Interviewer: What is the target?

Designer: A DNA-directed DNA polymerase from Methanohalophilus, possibly just one domain of it.

Interviewer: The target sequence is MPVLDNLADDVIKKTIKRGVSFRQVTLIVITSDFKTQTRNHTLQRAVAEKEILRSNLDKLLTTFLEENKLAIRRIGVRVAGLQEVSSQTTLASYF

The starting nanobody is QVQLQESGGGLVQPGGSLRLSCAASGTIFRFYGMGWYRQAPGKERELVASIYSYGRIKYAESVEGRFTISRDNVKNTLYLQMNSLKPEDTAMYYCRDLMTSSWGQGTQVTVSS

Where is the site?

Designer: Mainly along a target helical stretch from K50 to E66, plus strand residue H41 and the loop beside it. Numbering is sequential along each chain, without an antibody scheme. All structures and binding outcomes here come from computation rather than experiment.

Interviewer: What does Y32->V do in the binder's CDR1?

Designer: Predicted binding is weaker. The tyrosine rests against target K59, and the valine variant cannot be placed reliably. Valine may be too short to cover lysine's hydrocarbon stem.

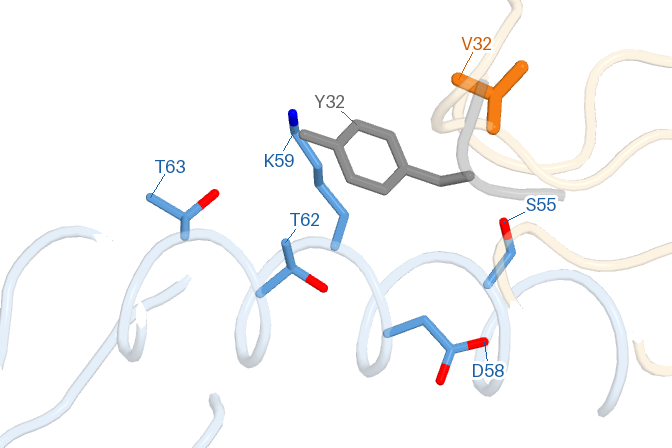
Y32->V near target K59 and T62, with the old side chain gray, the new orange and target residues blue. Throughout, dashed lines are the polar contacts of just the one model drawn; a bond that most other predictions lack is treated as absent in the text.

Interviewer: And L98->S in CDR3?

Designer: It is predicted to impair binding. Leucine lies against target E51 and I52, which small serine probably cannot cover, though the variant's position is uncertain.

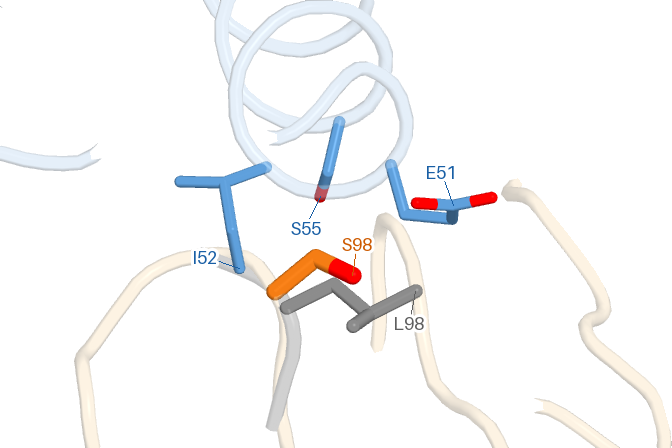
L98->S overlaid on the parent's pose, near target E51, I52 and S55.

Interviewer: What about R56->H in CDR2?

Designer: This is expected to be a stronger binder and becomes the parent, the design later changes build on. Arginine forms a salt bridge with target D5 but sits near positive K50 and R54. Mostly neutral histidine only grazes M1, D5 and R54, so relief from repulsion may outweigh the lost bridge.

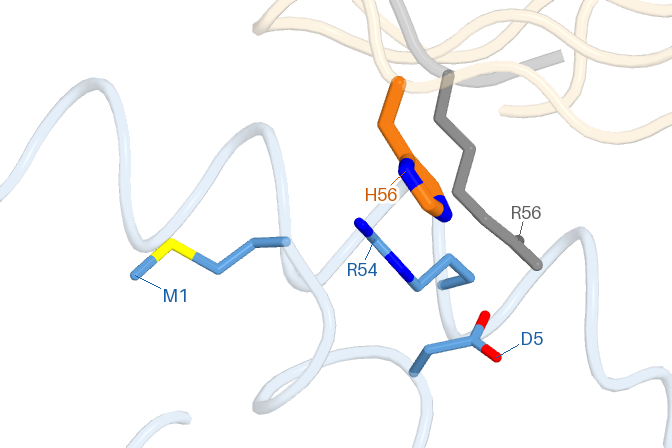
R56->H beside target M1, D5 and R54.

Interviewer: How does R30->P fare in CDR1?

Designer: Predicted binding is about the same, so the parent stays. Neither residue keeps steady contact with the target in this round.

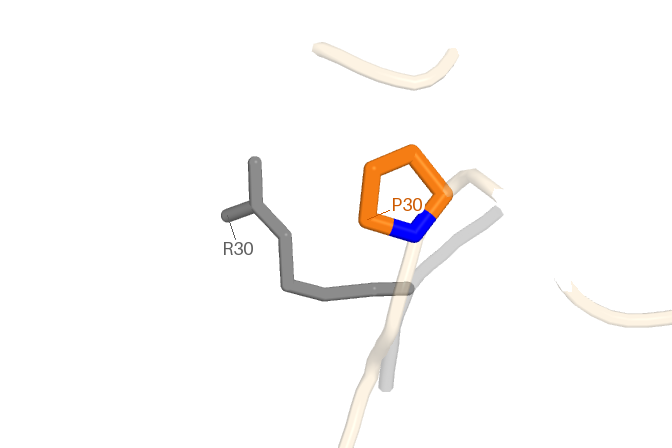
R30->P with the parent overlaid on the new pose and no target residue close enough to draw.

Interviewer: And G33->R, in the same loop?

Designer: It is predicted to weaken binding sharply. Glycine's backbone hydrogen-bonds to target S55, and the variant has no dependable placement. So close an approach probably leaves no room for arginine.

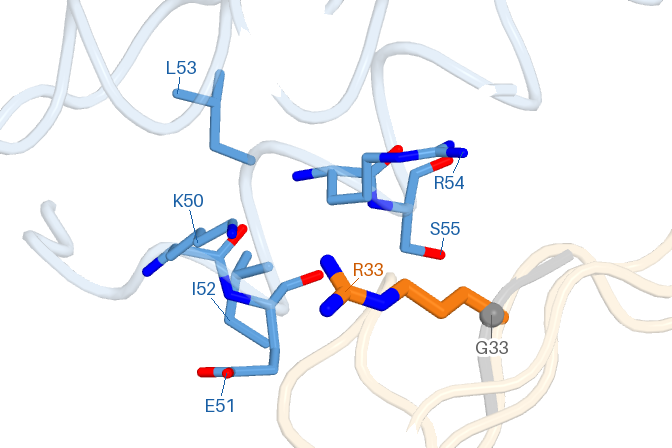
G33->R overlaid on the parent's pose, near target E51, R54 and S55.

Interviewer: What comes of M99->W in CDR3?

Designer: Predicted binding is stronger, and the change is kept. Methionine touches target S55, N56 and K59. Tryptophan leaves S55 but also reaches H41 and L60, and its backbone hydrogen-bonds to N56. The broad ring seems to fill the space between strand and helix better.

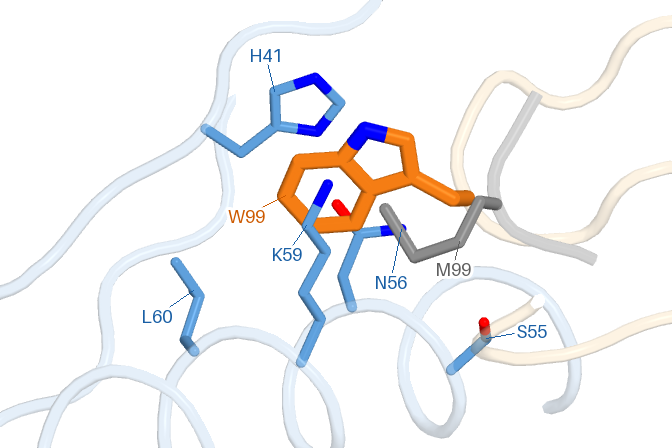
M99->W among target H41, N56, K59 and L60.

Interviewer: What about Y54->P in CDR2?

Designer: That is expected to be a much weaker binder. Tyrosine's hydrogen bond to target T62 is no longer possible, and the variant's pose is uncertain. Proline removes the aromatic ring and may also distort the loop.

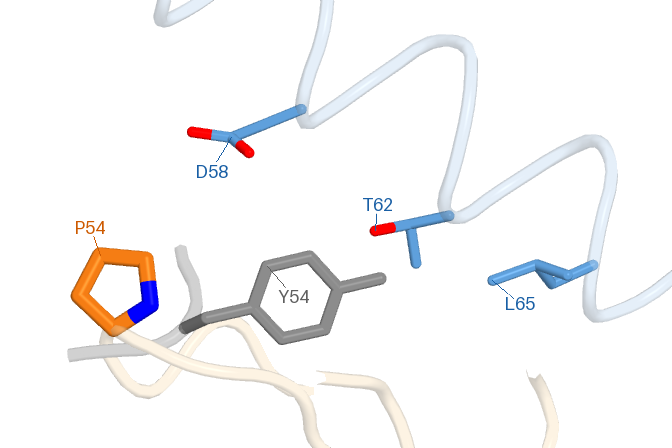
Y54->P near target D58, T62 and L65.

Interviewer: And S101->L in CDR3?

Designer: It is predicted to strengthen binding greatly, giving a new parent. Serine touches only target I52, while leucine also meets L43 and R45, plausibly burying a hydrophobic patch. Binder framework residue Y37 also gains a hydrogen bond to target E49.

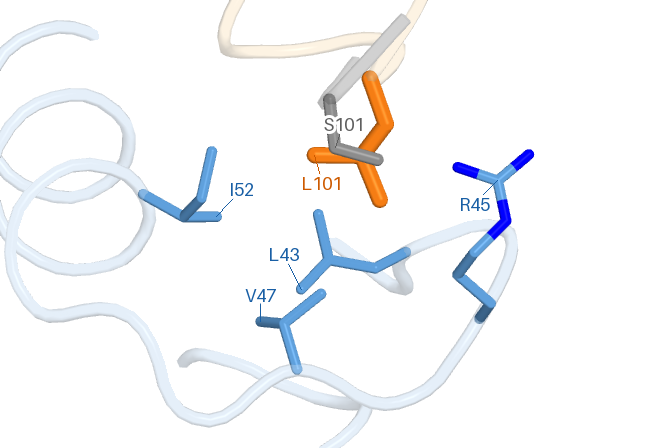
S101->L beside target L43, R45, V47 and I52.

Interviewer: How does Y52->L compare in CDR2?

Designer: Predicted binding hardly changes, and tyrosine stays. Leucine loses the hydrogen bond to target E51 but still covers R54, S55 and D58, suggesting that coverage matters more than the hydroxyl.

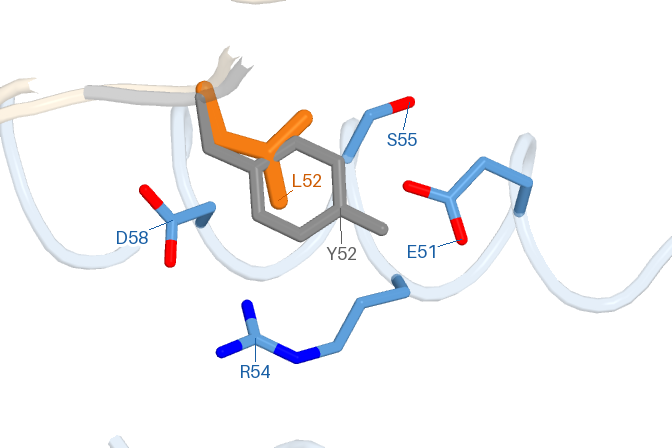
Y52->L against target E51, R54, S55 and D58.

Interviewer: And nearby S50->N?

Designer: Predicted binding is far weaker. Serine hydrogen-bonds to target E51, which asparagine merely brushes. Binder L47 also loses E51, and Y37 loses E49, so the larger side chain may push this region apart.

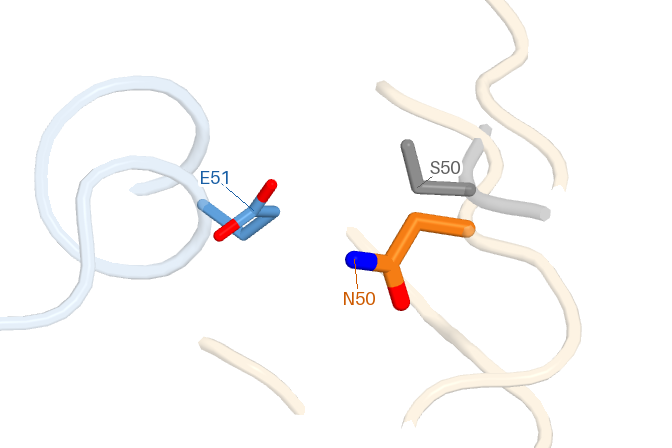
S50->N beside target E51.

Interviewer: What does Y54->F do?

Designer: Predicted binding is essentially level, so the parent stands. Tyrosine now simply rests against target T62. Phenylalanine also reaches M1, D58, L61 and L65, but binder S53 loses its hydrogen bonds to D58, perhaps cancelling the gain.

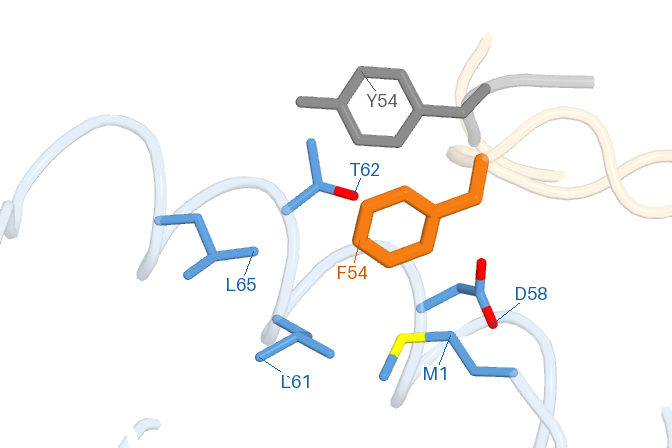
Y54->F among target M1, D58, L61, T62 and L65.

Interviewer: And S53->V, next door?

Designer: It is expected to be a weaker binder. Serine's hydroxyl hydrogen-bonds to target D58 and T62. Valine keeps the backbone bond to D58 and touches K59 and T62, but that apparently cannot replace the polar pairing.

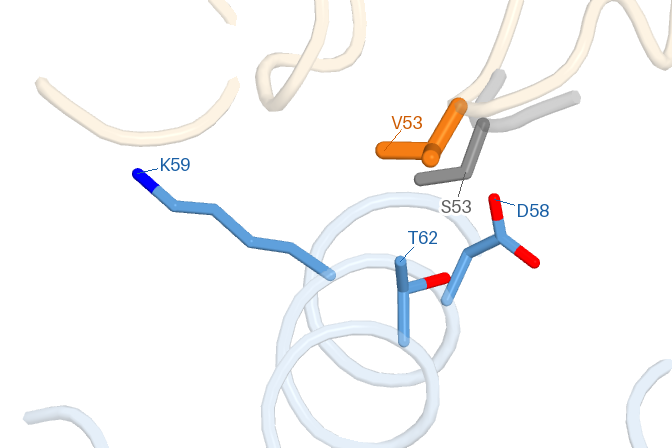
S53->V beside target D58, K59 and T62.

Interviewer: What about L101->R?

Designer: The change is predicted to impair binding severely. Leucine nestles against target L43, R45 and I52, whereas the arginine variant finds no reliable pose. A positive charge probably suits neither the hydrophobic patch nor neighboring R45.

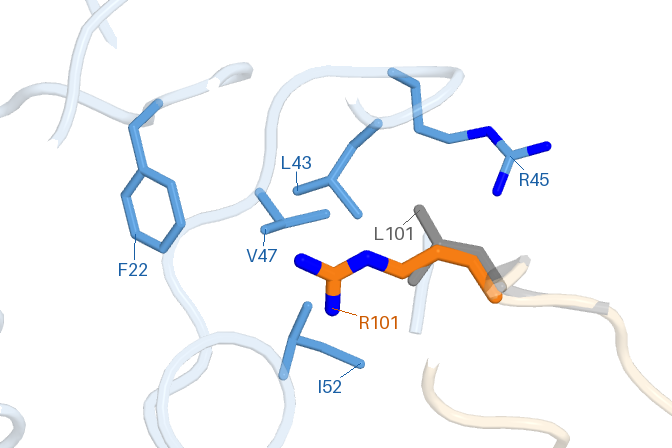
L101->R overlaid on the parent's pose, near target L43, R45, V47 and I52.

Interviewer: And W99->M, restoring the starting residue?

Designer: Predicted binding is much weaker. Methionine touches target S55, N56 and K59 but gives up H41 and L60, including a backbone hydrogen bond to H41. Binder S50 and Y52 also lose their hydrogen bonds to E51, so tryptophan may help seat the whole interface.

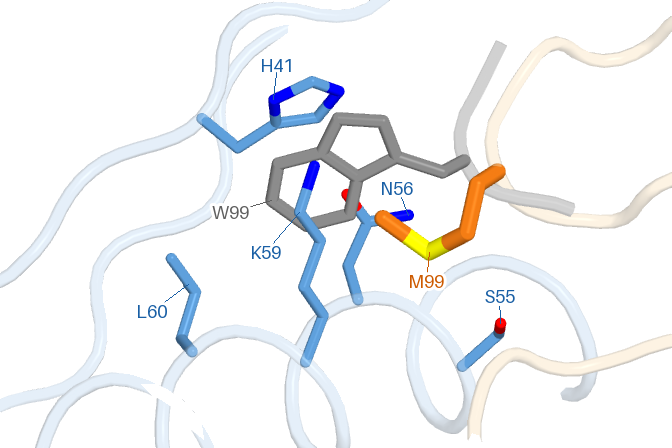
W99->M among target H41, S55, N56, K59 and L60.

Interviewer: How does Y54->N fare?

Designer: It is predicted to weaken binding greatly. Tyrosine leans on target T62, and with asparagine the binder's placement is uncertain. Since phenylalanine is tolerated and proline is not, the aromatic ring looks like the important feature.

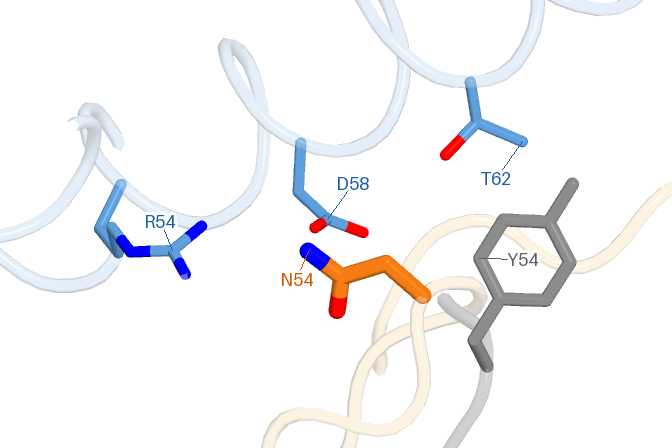
Y54->N overlaid on the parent's pose, near target R54, D58 and T62.

Interviewer: What about L98->H?

Designer: This is predicted to improve binding and becomes the parent. Histidine keeps leucine's contacts with target I52 and S55 and its backbone bond to N56, while adding contact with E51 and a hydrogen bond to S55. Binder Y37 lets go of E49. Given serine's result, polarity seems useful here only with enough bulk.

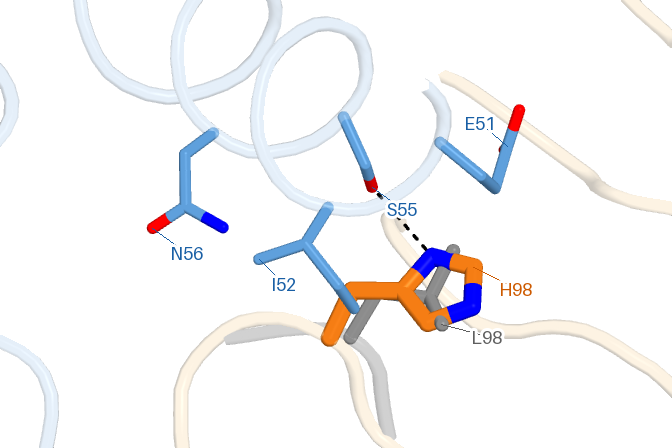
L98->H beside target E51, I52, S55 and N56.

Interviewer: And K58->H in CDR2?

Designer: Predicted binding is roughly unchanged, so lysine stays. It forms a salt bridge with target E51 but lies near positive K50. Histidine makes no lasting contact, so attraction and repulsion may disappear together.

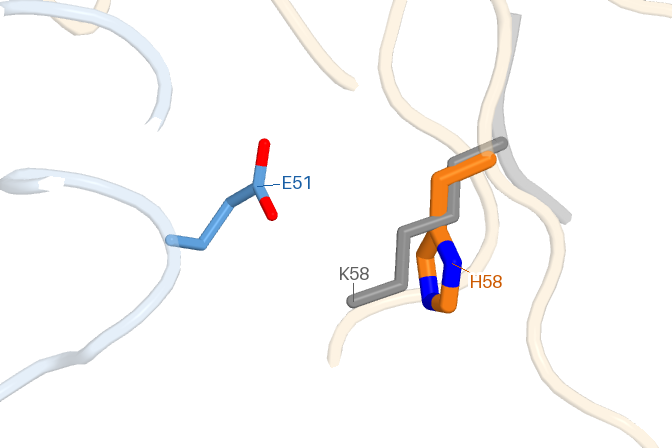
K58->H near target E51.

Interviewer: What does F29->M do in CDR1?

Designer: Predicted binding is similar, and the change is not kept. Neither side chain steadily engages the target.

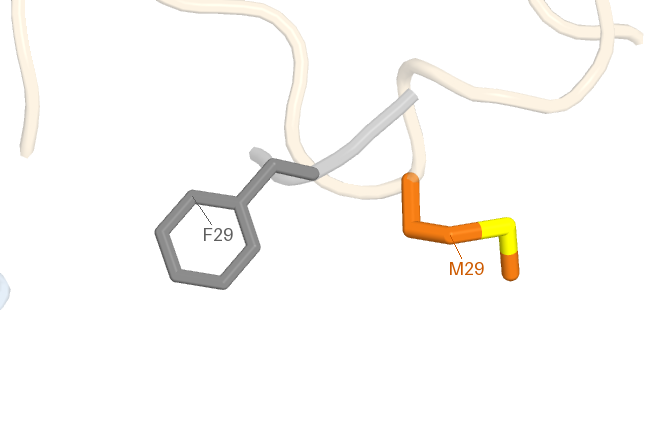
F29->M with the parent overlaid on the new pose and no target residue close enough to draw.

Interviewer: Which design comes out best?

Designer: The one carrying R56->H, M99->W, S101->L and L98->H. It is expected to be a far stronger binder than the start, and its interface is modelled with confidence.

Its sequence is QVQLQESGGGLVQPGGSLRLSCAASGTIFRFYGMGWYRQAPGKERELVASIYSYGHIKYAESVEGRFTISRDNVKNTLYLQMNSLKPEDTAMYYCRDHWTLSWGQGTQVTVSS

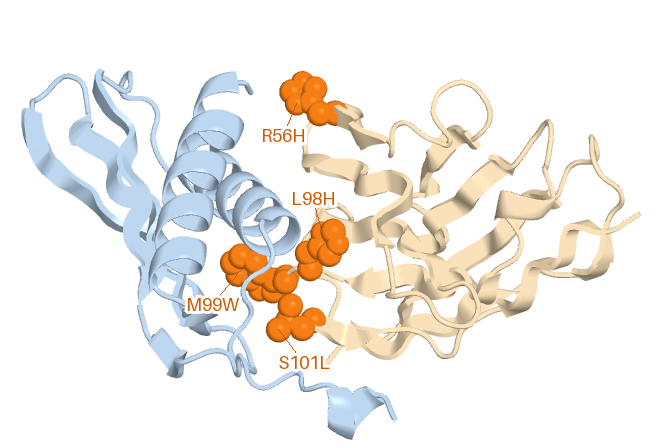
The final complex, with the target pale blue, the binder pale orange and changed side chains as orange spheres.

Interviewer: So what does this target want from a binder?

Designer: The predictions favor a CDR3 with substantial side chains: a broad aromatic at 99 between target H41 and L60, a hydrophobic residue at 101 against L43 and I52, and a bulky hydrogen-bonding residue at 98 beside S55. In CDR2, they favor small hydroxyl side chains at 50 and 53, pairing with target E51 and with D58 and T62 respectively, and an aromatic at 54. Position 52 accepts tyrosine or leucine. In CDR1, they favor keeping tyrosine at 32 against target K59, and glycine at 33.

They argue against shrinking binder residues 32, 54, 98 or 99, crowding 33 or 50, and placing arginine at 56 or 101, where the target already carries positive charge.